Biochemist: A glutamate on one helix of bacterial 7,8-dihydroneopterin aldolase sits ringed by nanobody side chains. The aldolase is our target: MKGTIGLRRLRIDCIVGIHPHEREAVQPLFVDVELDRDFGPAADSESVVDTVDYSEVAAVLSQLAQERRYQLIETFAEEGAALLLERFQGVRAVRMTIAKPQAVPEADAAFVRVERERAT

The starting nanobody is: QVQLVESGGGVVQPGRSLRLSCAASGSVSSILRMGWYRQAPGKQRELVASIFVRDDFANYADSVKGRFTISRDNSKNTMYLQMNSLKPEDTAVYYCYANLRLSGSSSSAKGYIYWGQGTQVTVSS

Co-folded model of the target and the binder:
Amino acid sequence: MKGTIGLRRLRIDCIVGIHPHEREAVQPLFVDVELDRDFGPAADSESVVDTVDYSEVAAVLSQLAQERRYQLIETFAEEGAALLLERFQGVRAVRMTIAKPQAVPEADAAFVRVERERAT
Amino acid sequence: QVQLVESGGGVVQPGRSLRLSCAASGSVSSILRMGWYRQAPGKQRELVASIFVRDDFANYADSVKGRFTISRDNSKNTMYLQMNSLKPEDTAVYYCYANLRLSGSSSSAKGYIYWGQGTQVTVSS
């Protein structure tokens, strides 16, 4: 049994960017994240052990961005996806999009998208 | 391709220390993140500690914070886990792992996790 769990438009207020004004004040990032998992037979039990806690996913990503004060959203996307795959062993693949609304005034947002999957 | 070899496991008394090593070889320049999992008999594998290669930023499980320290020697492509104040509940097989950088600029680039064969740590009288 296969399934995807995730978050849409997770808001994270963090220091991100290379410009001096960006290093002095937080700005919002918006994260879409999808985690593909194989539910197996135990998925029918409604056990907490058998599911990904989306509140924990949000906490992992928020803490990472706030602690690391990334210069590039590409780096956050790569490191965030890797950390999620590490943290949630039942997850086979992670897809993540990070939107930075303040990066380009003429656009709604600049964004990056990454996908990471578990090797055997 | 990355190969990982663990060493440093053994039997120790509670309160003592061990230092685990994980030597990496092969495509080591592609490693993004390294770390340690452990698995006790009958339990699920759990994350112990991990470290980003680019700046040695480390994360720890709550159960080991303040007792365990992860570090790297970049010149030897070797990661270490210093385990102090060992407790019986630290008894497990410890697995080194490496998570590789994405190989391309696109969202379809694959990142892979590689595992060592494990080293036994036993904390007992």

How do they meet?

Structural biologist: Every structure and outcome here is a computed prediction, and none comes from an assay. Numbering runs sequentially along each chain, without an antibody scheme. That glutamate is target Glu86, which meets the binder's framework and loops. CDR2 reaches target Arg68 and Glu79, while CDR3 follows the strand around target Arg116. Each round is compared with the baseline, the best design so far.

Biochemist: What does L32Q+L100F do?

Structural biologist: Binder Leu32, in CDR1, rests against target Glu78, and the backbone of Leu100, in CDR3, hydrogen-bonds to target Arg116. Predicted binding is weaker, so both leucines stay. The variant has no reliable pose, and neither mutation can be singled out.

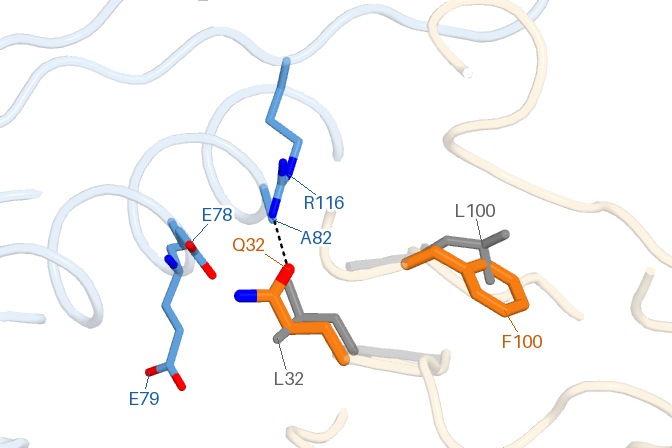
L32Q+L100F is shown with old side chains gray, new ones orange, and target Glu78, Glu79, Ala82 and Arg116 blue. These views use one predicted model apiece and draw its polar contacts as dashes; only those that persist from model to model count as bonds in the text.

Biochemist: And R101K?

Structural biologist: Arg101, in CDR3, only grazes target Glu78 and Arg116. The mutation strengthens predicted binding and enters the baseline. Lysine grazes the same pair, so the contacts don't explain the gain.

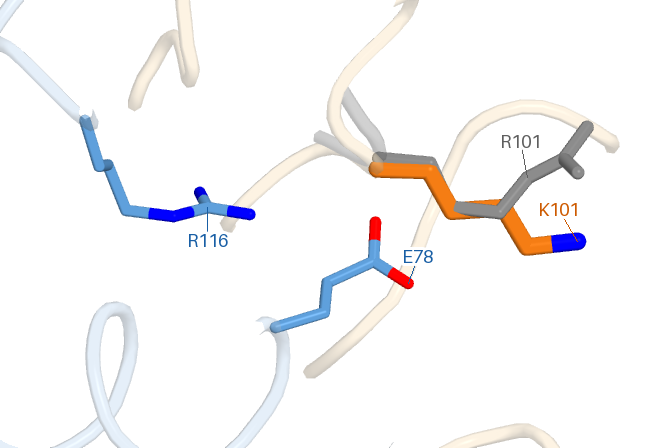
R101K is shown with target Glu78 and Arg116.

Biochemist: What about S50R?

Structural biologist: Ser50, in CDR2, hydrogen-bonds to target Glu86. Predicted binding is much weaker, and the nanobody cannot be placed with confidence. Arginine could in principle pair with glutamate, but probably lacks room here.

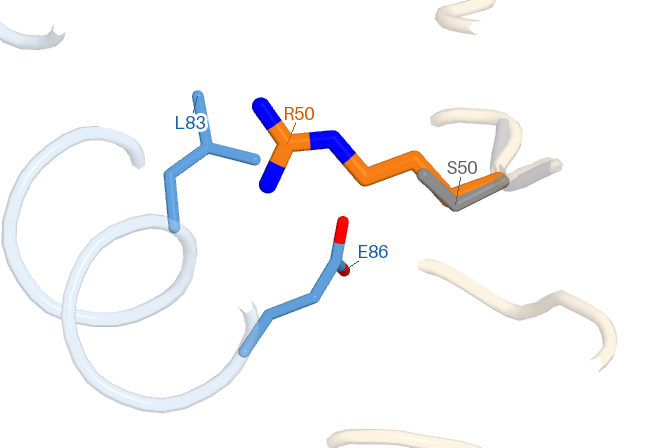
S50R is overlaid on the earlier pose, beside target Leu83 and Glu86.

Biochemist: How does R54D fare?

Structural biologist: Arg54, in CDR2, forms a salt bridge with target Glu79 while lying near the like charge of target Arg68. Aspartate makes predicted binding far weaker. No dependable pose emerges, but losing the bridge and facing Glu79 with a negative charge likely outweighs any attraction to Arg68.

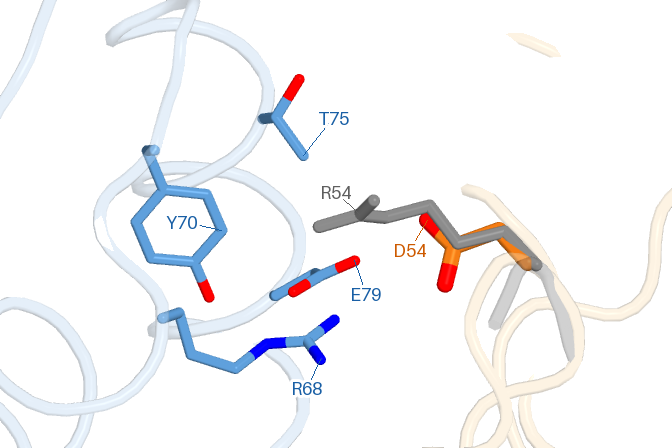
R54D is overlaid on the earlier pose, beside target Arg68, Tyr70, Thr75 and Glu79.

Biochemist: What happens with S50P?

Structural biologist: Binder Ser50 offers its hydroxyl to target Glu86. With proline, predicted binding is weaker and the pose uncertain. Proline cannot donate that hydrogen bond and may also strain the backbone.

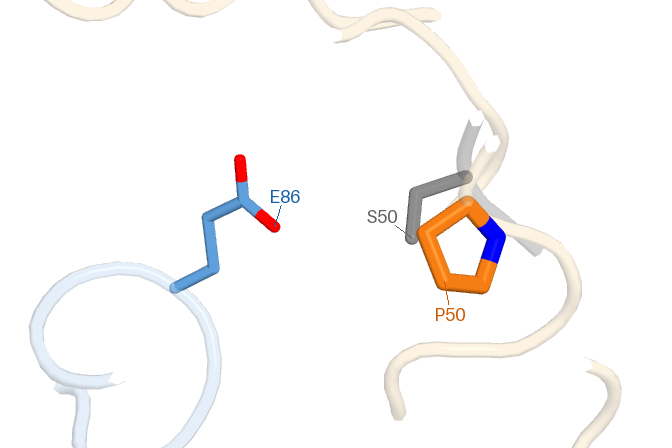
S50P is shown with target Glu86.

Biochemist: And K101D?

Structural biologist: Binder Lys101 lies at the fringe of target Glu78 and Arg116. Predicted binding weakens sharply, leaving no trustworthy pose. Repulsion from Glu78 is plausible, since both positive residues do better here.

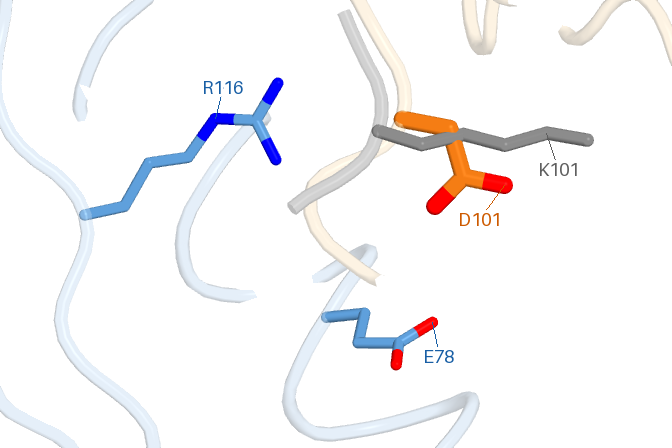
K101D appears beside target Glu78 and Arg116.

Biochemist: What does R54K do?

Structural biologist: It replaces the binder arginine that pairs with target Glu79. Predicted binding is far weaker, with the placement unresolved. Positive charge alone seems insufficient, so arginine's reach or its flat guanidinium group, which can donate several hydrogen bonds, may matter.

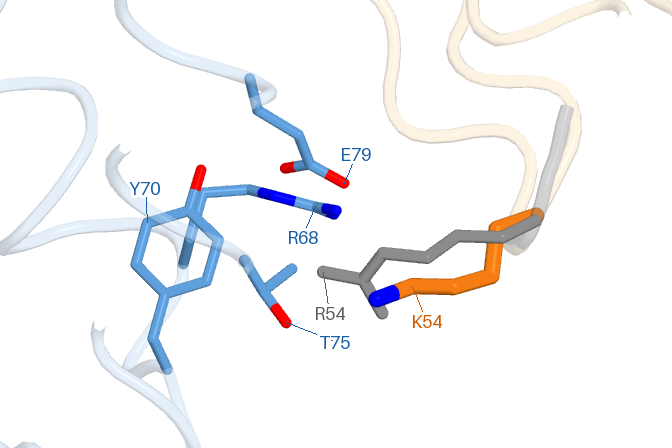
R54K appears among target Arg68, Tyr70, Thr75 and Glu79.

Biochemist: How about R33L?

Structural biologist: Arg33, in CDR1, lies against target Glu86 and forms a salt bridge with it. Predicted binding comes out stronger, and Leu33 joins the baseline. Leucine hardly reaches Glu86, so no new contact accounts for this. Perhaps the bridge does not repay the cost of stripping water from arginine.

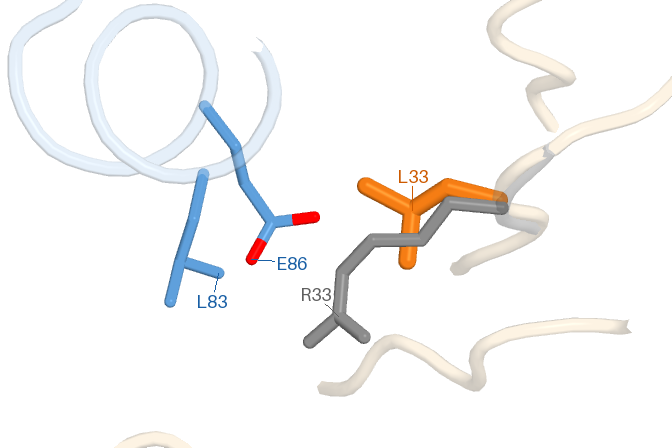
R33L is shown with target Leu83 and Glu86.

Biochemist: And A109S?

Structural biologist: Ala109, in CDR3, just brushes target Glu115 and Arg116. Predicted binding is essentially unchanged, so alanine stays. Serine brushes the same residues, its hydroxyl apparently finding no steady partner.

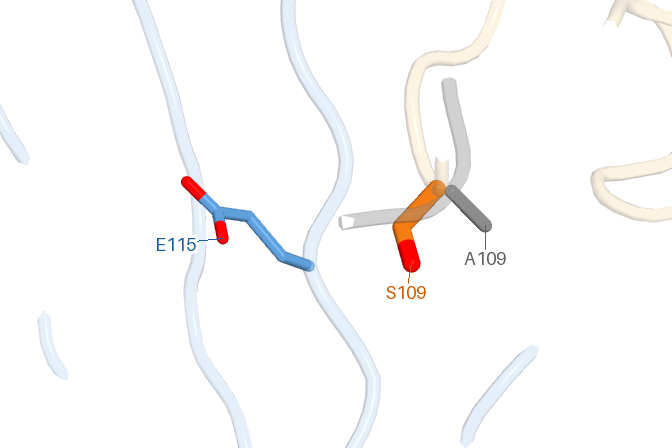
A109S appears beside target Glu115.

Biochemist: What comes of R54Y?

Structural biologist: Binder Arg54 still bridges to target Glu79, close to target Arg68. Tyrosine gives much weaker predicted binding and no convincing pose. An aromatic ring serves no better as a replacement than the acid or amine, which suggests a specific need for guanidinium.

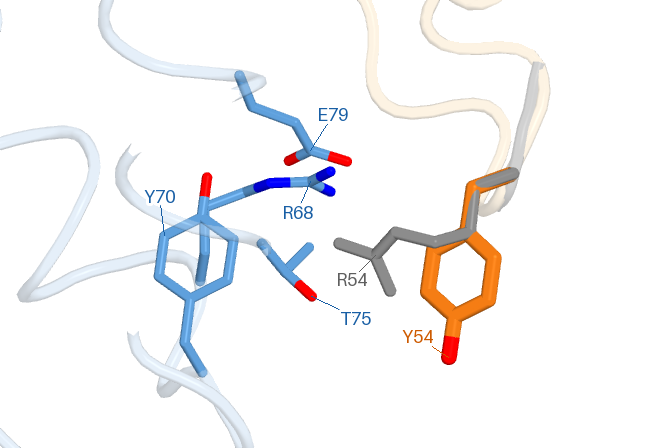
R54Y is overlaid on the earlier pose, beside target Arg68, Tyr70, Thr75 and Glu79.

Biochemist: What about a round with Y97I+A109L?

Structural biologist: Tyr97, in CDR3, leans on target Glu86 and hydrogen-bonds to it, while binder Ala109 skims target Glu115 and Arg116. Predicted binding is weaker, and neither mutation is kept. Ile97 scarcely meets Glu86, and Leu109 only skims Glu115. Elsewhere, binder Leu33 settles against Glu86, and target Gln89 trades a hydrogen bond with the backbone of binder Arg45 for one with binder Tyr37. Either mutation could be responsible for the decline.

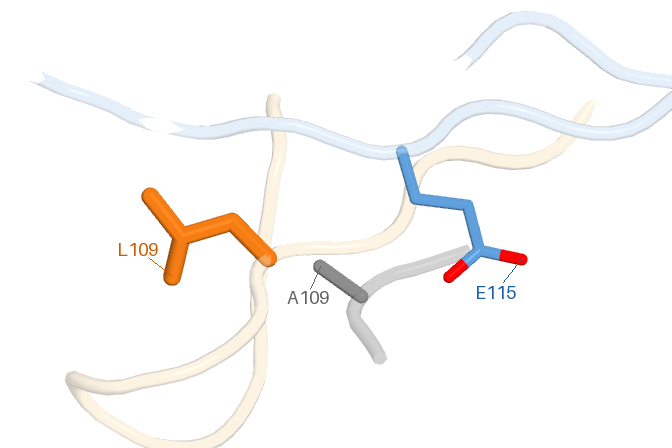
A109L is shown with target Glu115.

Biochemist: How does L32H fare?

Structural biologist: Binder Leu32 sits against target Glu78. Predicted binding becomes far weaker, with no reliable pose to inspect. Leucine may fit along the glutamate's hydrocarbon stem better than a polar side chain does, consistent with the round that includes Gln32.

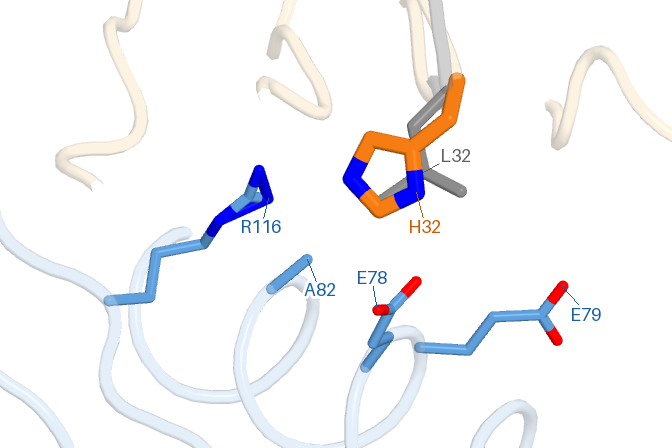
L32H appears among target Glu78, Glu79, Ala82 and Arg116.

Biochemist: And A109Q?

Structural biologist: Binder Ala109 has only glancing contact with target Glu115 and Arg116. Predicted binding stays about level, and the baseline stands. Gln109 makes a backbone-to-backbone hydrogen bond with Glu115, which doesn't involve the new side chain and brings no evident benefit.

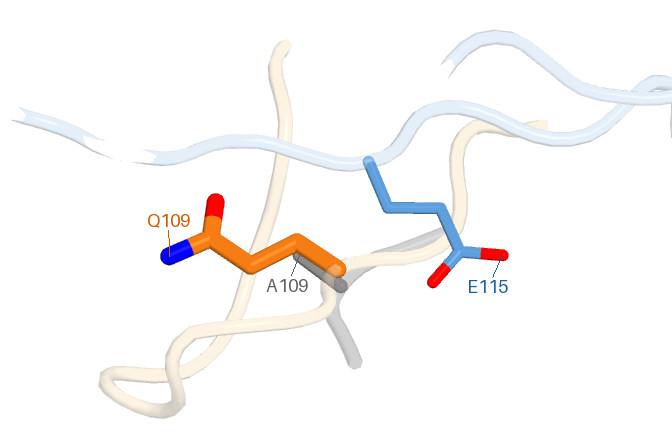
A109Q appears beside target Glu115.

Biochemist: What does S108T do?

Structural biologist: Ser108, in CDR3, lightly touches target Glu115. There is little change in predicted binding, so serine remains. Threonine's contact is just as light, although binder Leu33 now meets target Ala82. This stretch of loop seems peripheral.

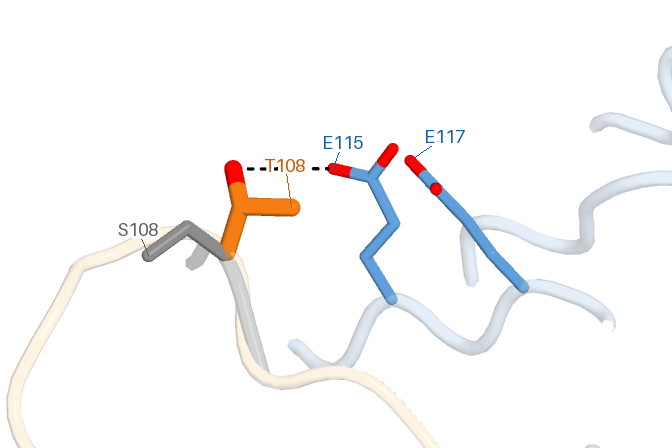
S108T is shown with target Glu115 and Glu117.

Biochemist: How about N99M?

Structural biologist: Asn99, in CDR3, hydrogen-bonds to target Arg116. Predicted binding is stronger, and Met99 is carried forward. It gives up that bond and nestles against target Ala82, Leu85 and Glu86. A flexible, nonpolar side chain probably suits this partly hydrophobic helix face better than a short amide.

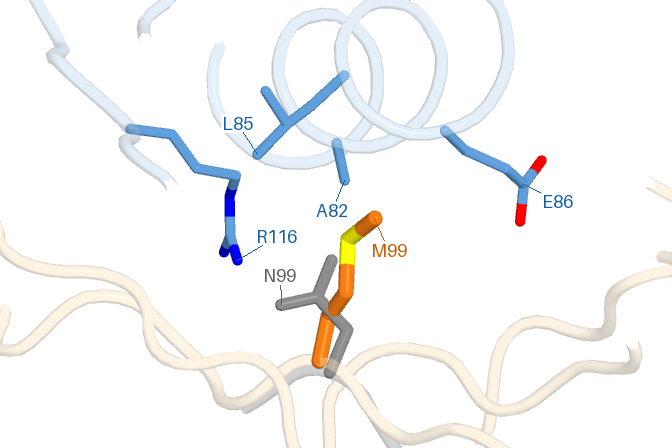
N99M appears among target Ala82, Leu85, Glu86 and Arg116.

Biochemist: And N59Q+Y97N?

Structural biologist: Asn59, in CDR2, contacts target Leu83, and binder Tyr97 packs and hydrogen-bonds with target Glu86. Together the mutations strengthen predicted binding, and both are kept. Gln59 retains the Leu83 contact, while Asn97 has no lasting contact with the target. Binder Leu33 now presses against target Ala82 and Glu86, and binder Lys110 against target Ala119. Removing the ring might let the surfaces settle closer, but the round with Ile97 also removes it and fares worse, so neither mutation can take the credit alone.

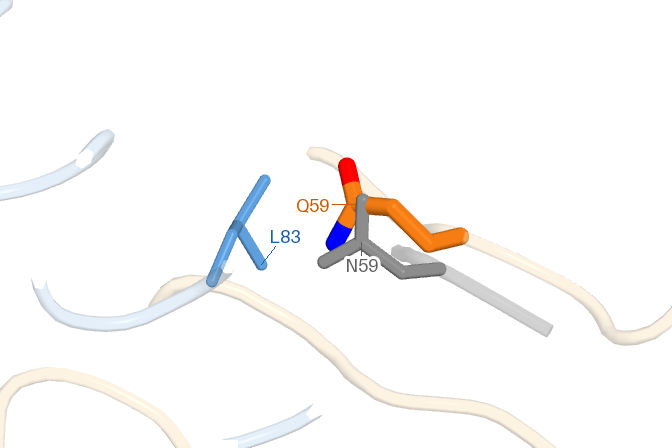
N59Q is shown with target Leu83.

Biochemist: Which design comes out best overall?

Structural biologist: The one carrying R33L+N59Q+Y97N+N99M+R101K. Its predicted binding is far stronger than the starting nanobody's, and its interface is modelled with confidence. Its sequence is: QVQLVESGGGVVQPGRSLRLSCAASGSVSSILLMGWYRQAPGKQRELVASIFVRDDFAQYADSVKGRFTISRDNSKNTMYLQMNSLKPEDTAVYYCNAMLKLSGSSSSAKGYIYWGQGTQVTVSS

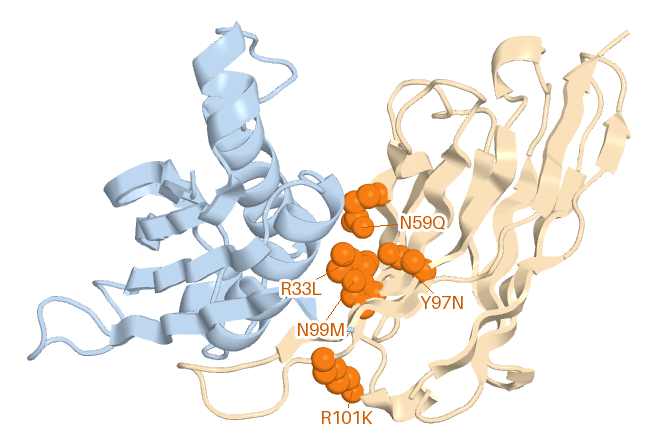
The final complex shows the target pale blue and the binder pale orange, with side chains that differ from the start as orange spheres.

Biochemist: So what does this target want from a binder?

Structural biologist: The predictions favor nonpolar side chains, binder Leu33 and Met99, over the helical patch of target Ala82, Leu83 and Leu85, with binder Phe52 and Gln59 alongside. They also favor particular partners for the target's glutamates: leucine at binder position 32 against Glu78, arginine at 54 bridging to Glu79, and a small hydrogen-bond donor, Ser50, for Glu86. Lysine does best of the residues tried at binder position 101, and Asn97 is supported only together with Gln59.

The modelled interface also includes a salt bridge from binder Asp55 to target Arg68, and CDR3 backbone hydrogen bonds to target Arg116, Glu117 and Ala119, though no round isolates these. Single mutations at binder positions 108 and 109 make little difference.

The predictions argue against replacing binder Arg54, and against arginine or proline at 50, histidine at 32 and aspartate at 101. Although the site is rich in glutamate, fit appears to count for more than simply supplying positive charge.